# Nanobody mutants against transcription-repair coupling factor

A tryptophan in a loop marks this site on transcription-repair coupling factor from Bacteroidota, where the remaining residues belong to helices and strands. Every structure and binding outcome here is computed rather than measured.

Target: MISAGFVHTVYFWLKEGTTEADKAEFEKGLAGLGEIDTVQTIFFGPPAQTPRDVVDNSYGYGLTLLFKNRADQDSYQVNPDHDKFIEAHSHLWERVQVYDYLVK

Starting nanobody: EVQLQASGGGLVQAGGSLRLSCAASRSISGIERMGWYRQAPGKQRELVASILSGGTTYYPDSVKGRFAISRDNAENTVYLQMNSLKPEDTAVYYCNTRNGYLPAFWGQGTQVTVSS

Co-folded model of the target and the binder:
Amino acid sequence: MISAGFVHTVYFWLKEGTTEADKAEFEKGLAGLGEIDTVQTIFFGPPAQTPRDVVDNSYGYGLTLLFKNRADQDSYQVNPDHDKFIEAHSHLWERVQVYDYLVK
Amino acid sequence: EVQLQASGGGLVQAGGSLRLSCAASRSISGIERMGWYRQAPGKQRELVASILSGGTTYYPDSVKGRFAISRDNAENTVYLQMNSLKPEDTAVYYCNTRNGYLPAFWGQGTQVTVSS
């Protein structure tokens, strides 16, 4: 028996020299992604800094978005507010890693 | 690091049609999202169509039903078919590519002018 759901997880590595003011605007942008109509739930924040070898603490921010299904994540990707977020803030990050997975 | 060349702009009478082309310097089969934007003088650039690799599209209400985006991976080209053109569609049209949360790569613009 399989329940469906789609989890979109993103990790951002910020450029050296990113200011606290830049981070504050970025966090407002992250919260704004949660207003996109197909997003069910949003979490974001810094690494928890748990000290084990298997834990990657090198990113600056994690972002988790929950969607009903793949189609709702696709709708998020083409939403103009998604574009606006990237245009406004992509100068801040030097690396991004995405993991998408299905809820069992 | 993809180069994009947009073409197909020009002068057209209101009610007419144009097809814009955006040719990529490399294969587009691995590119998640391609889009068309326009910018009229004194206005901010706006999205007019986008398409994901899986075929999902977006159009704002201002062009929905009149514009159609398509991609041809064999030709490494994305198209914008513009029908029922209006004077307010006059703008420089740009195409771009974007993968994930990385900055977009933009093509040079092509001018579309719709006369009344």

Numbering runs sequentially along each chain, without an antibody scheme. The binder meets the site with its three variable loops, CDR1 to CDR3, and part of its framework.

## 1. I28S/R33Y

Put simply, I28S/R33Y is predicted to tighten binding, and this mutant becomes the working design. In CDR1, Arg33 forms a salt bridge with target Asp83, whereas Tyr33 rests against target Val78. Binder position 28 has no steady contact either way. Covering the valine with a ring may explain the gain, though the two replacements are not separated.

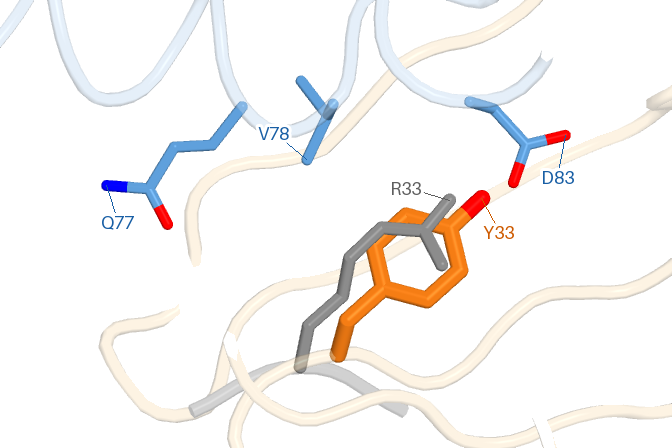
R33Y, with the old side chain gray, the new one orange, and target Gln77, Val78 and Asp83 blue. Throughout, dashed lines are the polar contacts of just the one model drawn; the text counts only contacts that most of the models share.

## 2. S50R/Y58F

If tested, S50R/Y58F is expected to fall far behind the working design. In CDR2, Ser50 grazes target Val78, while Tyr58 covers target Val78 and Pro80. The mutant cannot be placed reliably, so crowding by the long arginine is only a guess.

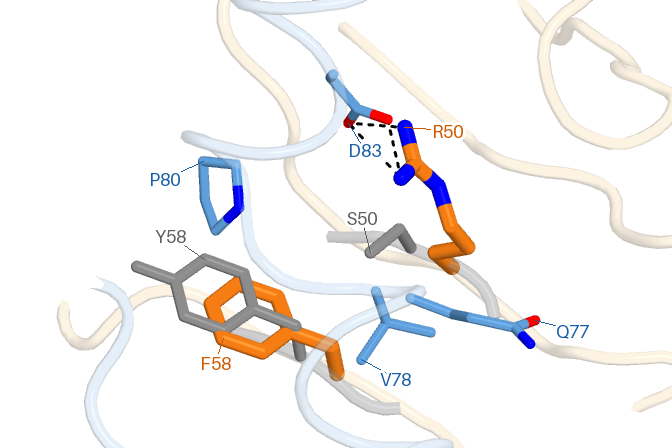
S50R/Y58F with target Gln77, Val78, Pro80 and Asp83.

## 3. L52T/Y58K

With L52T/Y58K in place, predicted binding is much worse. Leu52 in CDR2 lies against target Asp74, Gln77 and Val78, sharing the valine with binder Tyr58. The mutant's position is uncertain, but a short polar threonine and a charged lysine plausibly make poorer cover for this nonpolar side chain.

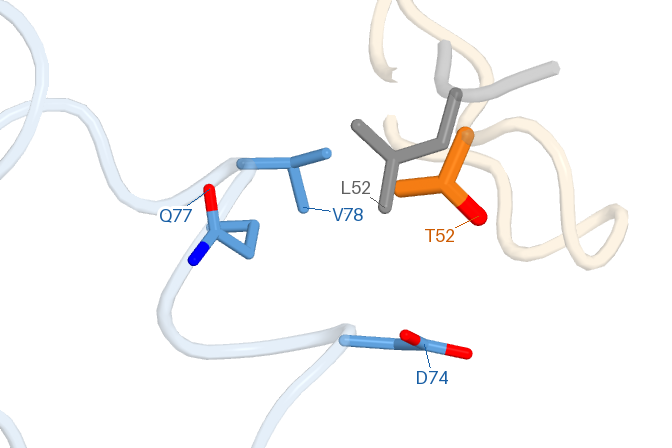
L52T with target Asp74, Gln77 and Val78.

## 4. E32L/Y101I

In short, E32L/Y101I is predicted to loosen binding greatly. Tyr101 in CDR3 fills a target pocket lined by Val10, Phe12, Phe85, Ile86, Trp93, Val96 and Val98. It also hydrogen-bonds to target His8 and Tyr76 and makes a backbone hydrogen bond with Trp93.

Ile101 touches only target Phe12, Ile86, Trp93 and Val96, with none of those bonds. In CDR1, Leu32 loses Glu32's faint touch on target Gln77. The underfilled pocket seems the likelier cause.

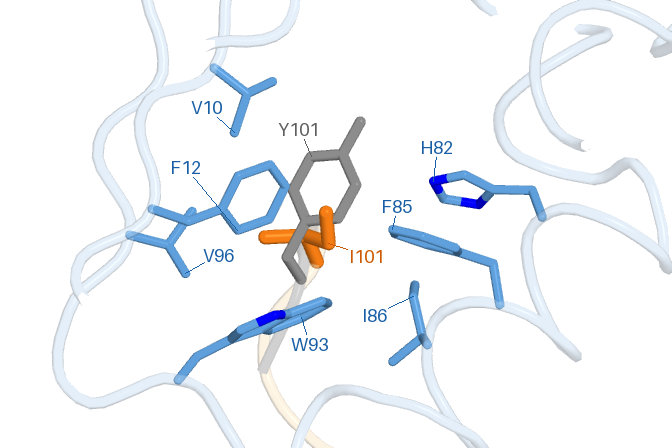
Y101I among target Val10, Phe12, Phe85, Ile86, Trp93 and Val96.

## 5. L52Q/Y101E

In a test, L52Q/Y101E is expected to trail the working design badly. It replaces both the leucine on target Val78 and the tyrosine in the pocket, and no trustworthy complex emerges. Burying a charged glutamate among nonpolar residues would probably be costly.

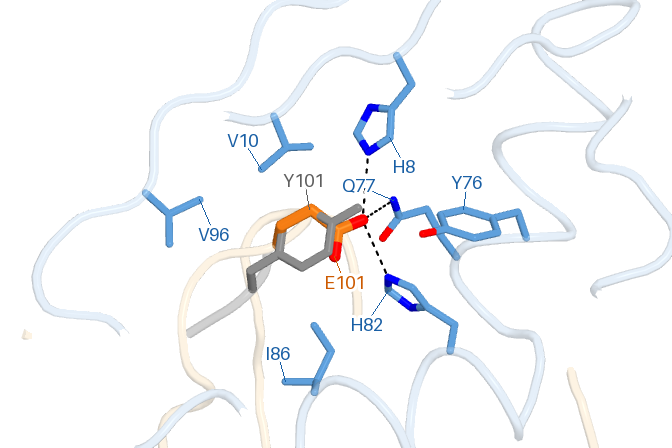
Y101E with target His8, Val10, Tyr76, Ile86 and Val96.

## 6. L52T/P103L

With L52T/P103L, the nanobody is modelled to bind much worse. Thr52 keeps Leu52's contact with target Asp74 but loses Gln77 and Val78. In CDR3, Pro103 sits against target Ser90, which Leu103 only brushes. Packing thins in two places, and losing the rigid proline may also relax the loop carrying Tyr101.

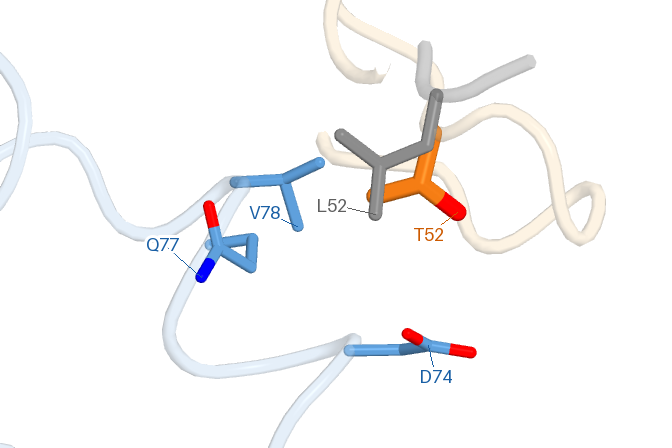
L52T beside target Asp74, Gln77 and Val78.

## 7. Y33R/L52T

Put simply, Y33R/L52T weakens predicted binding. Arg33 regains the salt bridge to target Asp83 but gives up the tyrosine's packing against Val78. Thr52 only skims the three target residues that leucine covers. Binder Glu32 settles against target Gln77, apparently too little to compensate.

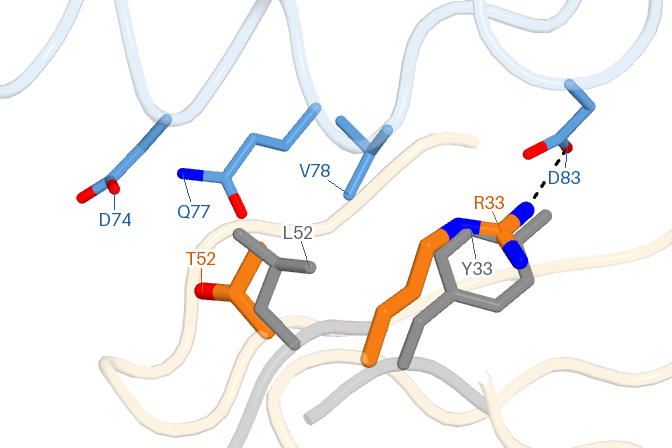
Y33R/L52T with target Asp74, Gln77, Val78 and Asp83.

## 8. Y33N/S50G

If tested, Y33N/S50G is expected to come out behind the working design. Asn33 trades the ring's contact with target Val78 for a hydrogen bond to the Gln77 backbone. Gly50, like serine, hardly reaches target Val78, and binder Arg98 adds packing against target Asp83. Reduced cover on the valine may outweigh these additions.

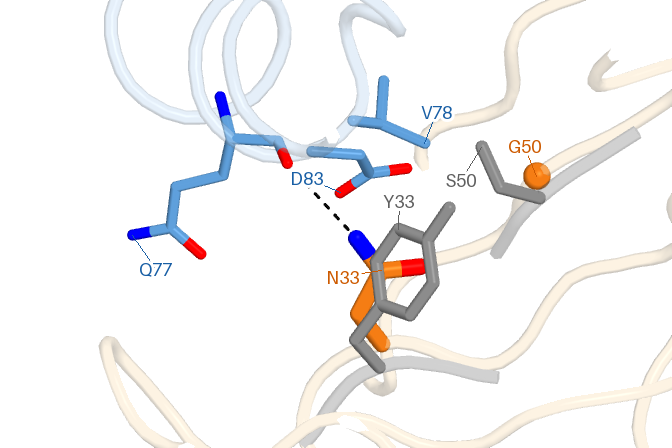
Y33N/S50G with target Gln77, Val78 and Asp83.

## 9. G30R/S53D

With G30R/S53D in place, predicted binding improves, and both replacements join the working design. Neither position 30 in CDR1 nor 53 in CDR2 touches the target steadily, before or after, so direct contacts do not explain the gain.

In the updated model, binder Tyr33 also hydrogen-bonds to target Asp83, binder Ser50 bonds to the target Val78 backbone, and framework Arg45 pairs with target Glu87.

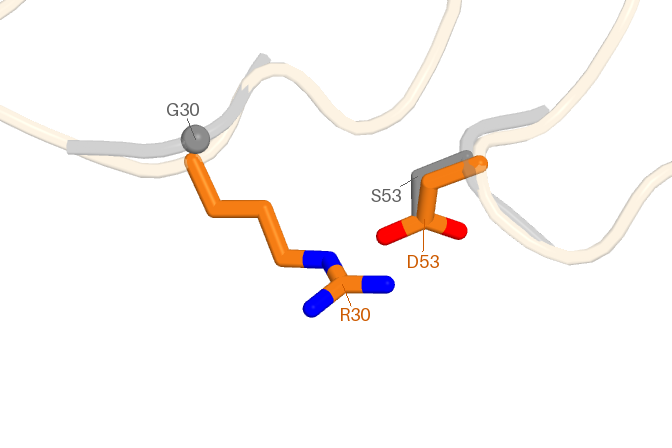
G30R/S53D, with no target residue near enough to draw.

## 10. T57L/P103N

In short, T57L/P103N is predicted to make binding far looser. Position 57 in CDR2 grazes target Val78 with either side chain, while Asn103 loses the proline's contact with target Ser90.

Binder Leu102 gains contact with target Trp93, but Tyr101 loses target His8 and Val10, and binder Ser50 loses its hydrogen bond. The proline may help seat the tyrosine in its pocket.

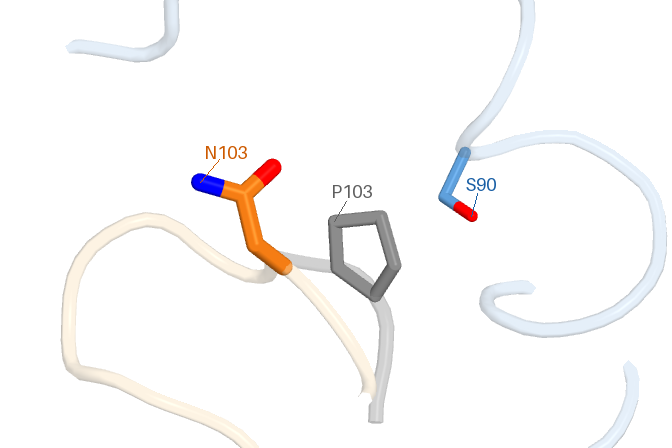
P103N with target Ser90.

## 11. Y33R/Y58I

In a test, Y33R/Y58I is expected to land far behind the working design. Arg33 keeps contact with target Val78, forms a salt bridge with Asp83 and bonds to the Gln77 backbone. Ile58 retains target Val78 but loses Pro80.

Elsewhere in the binder, Thr56, Arg98 and Tyr101 gain contacts, while the Arg45 salt bridge and Ser50 hydrogen bond disappear. The new contacts seem unable to offset these losses and the missing ring on the proline.

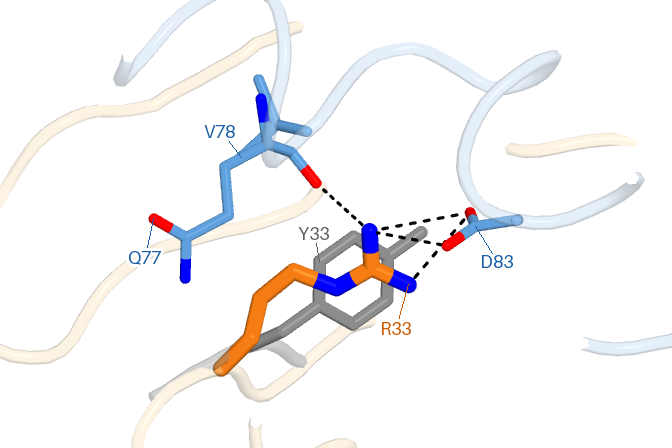
Y33R with target Gln77, Val78 and Asp83.

## 12. T56V/Y58R

With T56V/Y58R, computed binding is much worse. Val56 in CDR2 meets target Asp74 as threonine does. Arg58 keeps target Val78 and Pro80 and adds Asn79, but binder Ser50 loses its bond to the target backbone. A flexible, charged chain probably suits this nonpolar patch less than a ring.

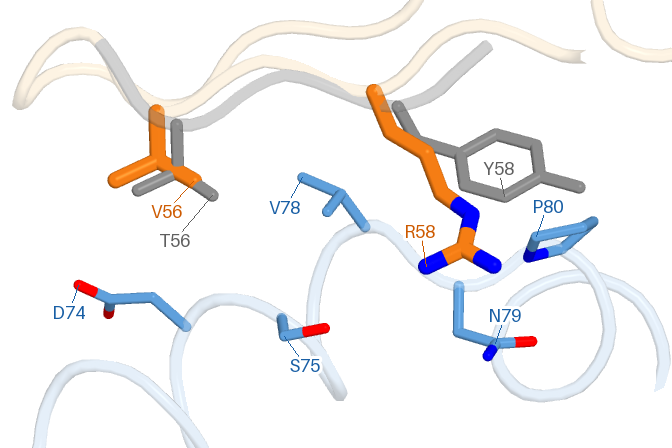
T56V/Y58R with target Asp74, Val78, Asn79 and Pro80.

## 13. T56K/Y58F

Put simply, T56K/Y58F is predicted to loosen binding. Lys56 keeps target Asp74 and adds Ser75, and Phe58 preserves the contacts with target Val78 and Pro80. The contacts do not explain the decline, which could stem from the longer lysine or the missing hydroxyl.

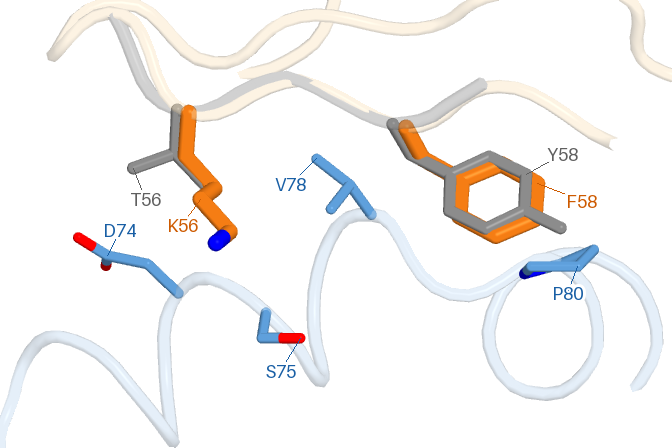
T56K/Y58F with target Asp74, Ser75, Val78 and Pro80.

## 14. Y58W/R98Y

If tested, Y58W/R98Y is expected to fall far short of the working design. Arg98 in CDR3 forms a salt bridge with target Asp83 and leans on Ile86. Tyrosine cannot supply that charge, and tryptophan may be too bulky beside target Val78 and Pro80. Both ideas are tentative, since the mutant has no reliable placement.

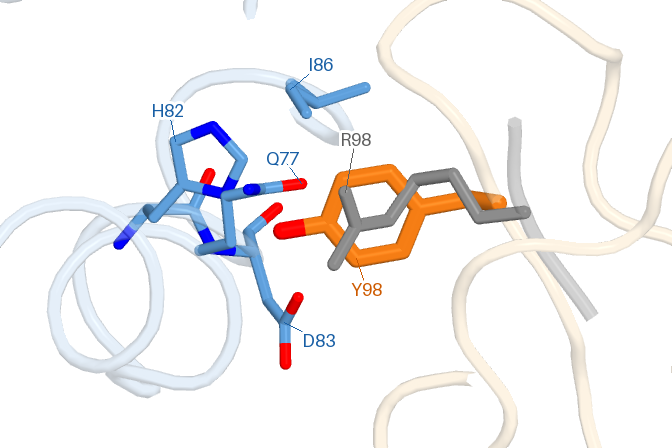
R98Y, overlaid on the earlier design's pose, with target Gln77, His82, Asp83 and Ile86.

## 15. Y33I/T56R

With Y33I/T56R in place, predicted binding is worse. Ile33 touches target Gln77 but loses the tyrosine's hold on Val78 and Asp83. Arg56 extends beyond target Asp74 to Ala71 and Ser75, and binder Arg98 adds packing against target Asp83. The wider reach apparently does not repay the loss of Tyr33.

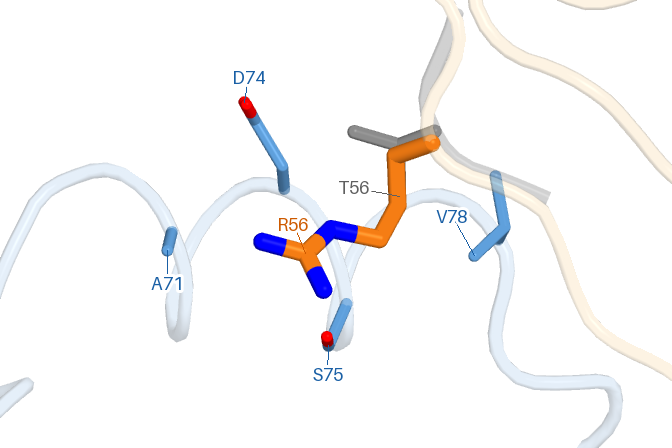
T56R with target Ala71, Asp74, Ser75 and Val78.

## 16. E32Q/R98K

In short, E32Q/R98K weakens predicted binding. Gln32 turns a faint touch on target Gln77 into a hydrogen bond. Lys98 keeps the salt bridge to target Asp83 but loses Ile86. Binder Thr56 gains a bond to target Asp74, and binder Tyr101 a contact with target His82. The decline despite these additions suggests that arginine's shape matters alongside its charge.

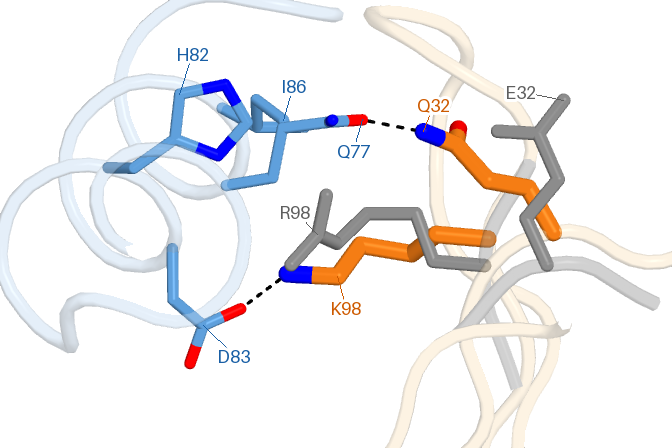
E32Q/R98K with target Gln77, His82, Asp83 and Ile86.

## The resulting design and what the target favors

The best design carries I28S/G30R/R33Y/S53D, from mutants 1 and 9. It is predicted to bind far better than the starting nanobody, and its interface is modelled with confidence.

Final nanobody: EVQLQASGGGLVQAGGSLRLSCAASRSSSRIEYMGWYRQAPGKQRELVASILDGGTTYYPDSVKGRFAISRDNAENTVYLQMNSLKPEDTAVYYCNTRNGYLPAFWGQGTQVTVSS

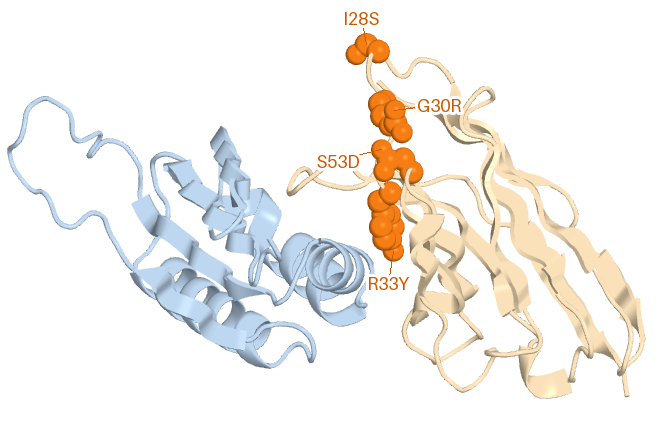
The whole complex, with the target pale blue, the binder pale orange and the side chains changed by I28S/G30R/R33Y/S53D as orange spheres.

Because replacements come in pairs, preferences at single positions are inferences. In CDR3, the predictions favor Tyr101, whose ring fills the pocket beside target Trp93 while it bonds to target His8 and Tyr76. They also favor Arg98, offering charge to target Asp83 and packing to Ile86, and a rigid Pro103 against target Ser90.

Around target Val78 and Pro80, they favor aromatic and nonpolar cover from binder Tyr33, Leu47, Leu52 and Tyr58, with small polar residues at 50 and 56. Framework Tyr37 and Arg45 supply partners for target Asp83 and Glu87. Binder Ser28, Arg30 and Asp53 are retained without a clear contact role.

The predictions argue against shrinking or charging the pocket tyrosine, replacing Pro103, or trading the cover on target Val78 and Pro80 for polar or charged side chains, even when new contacts appear.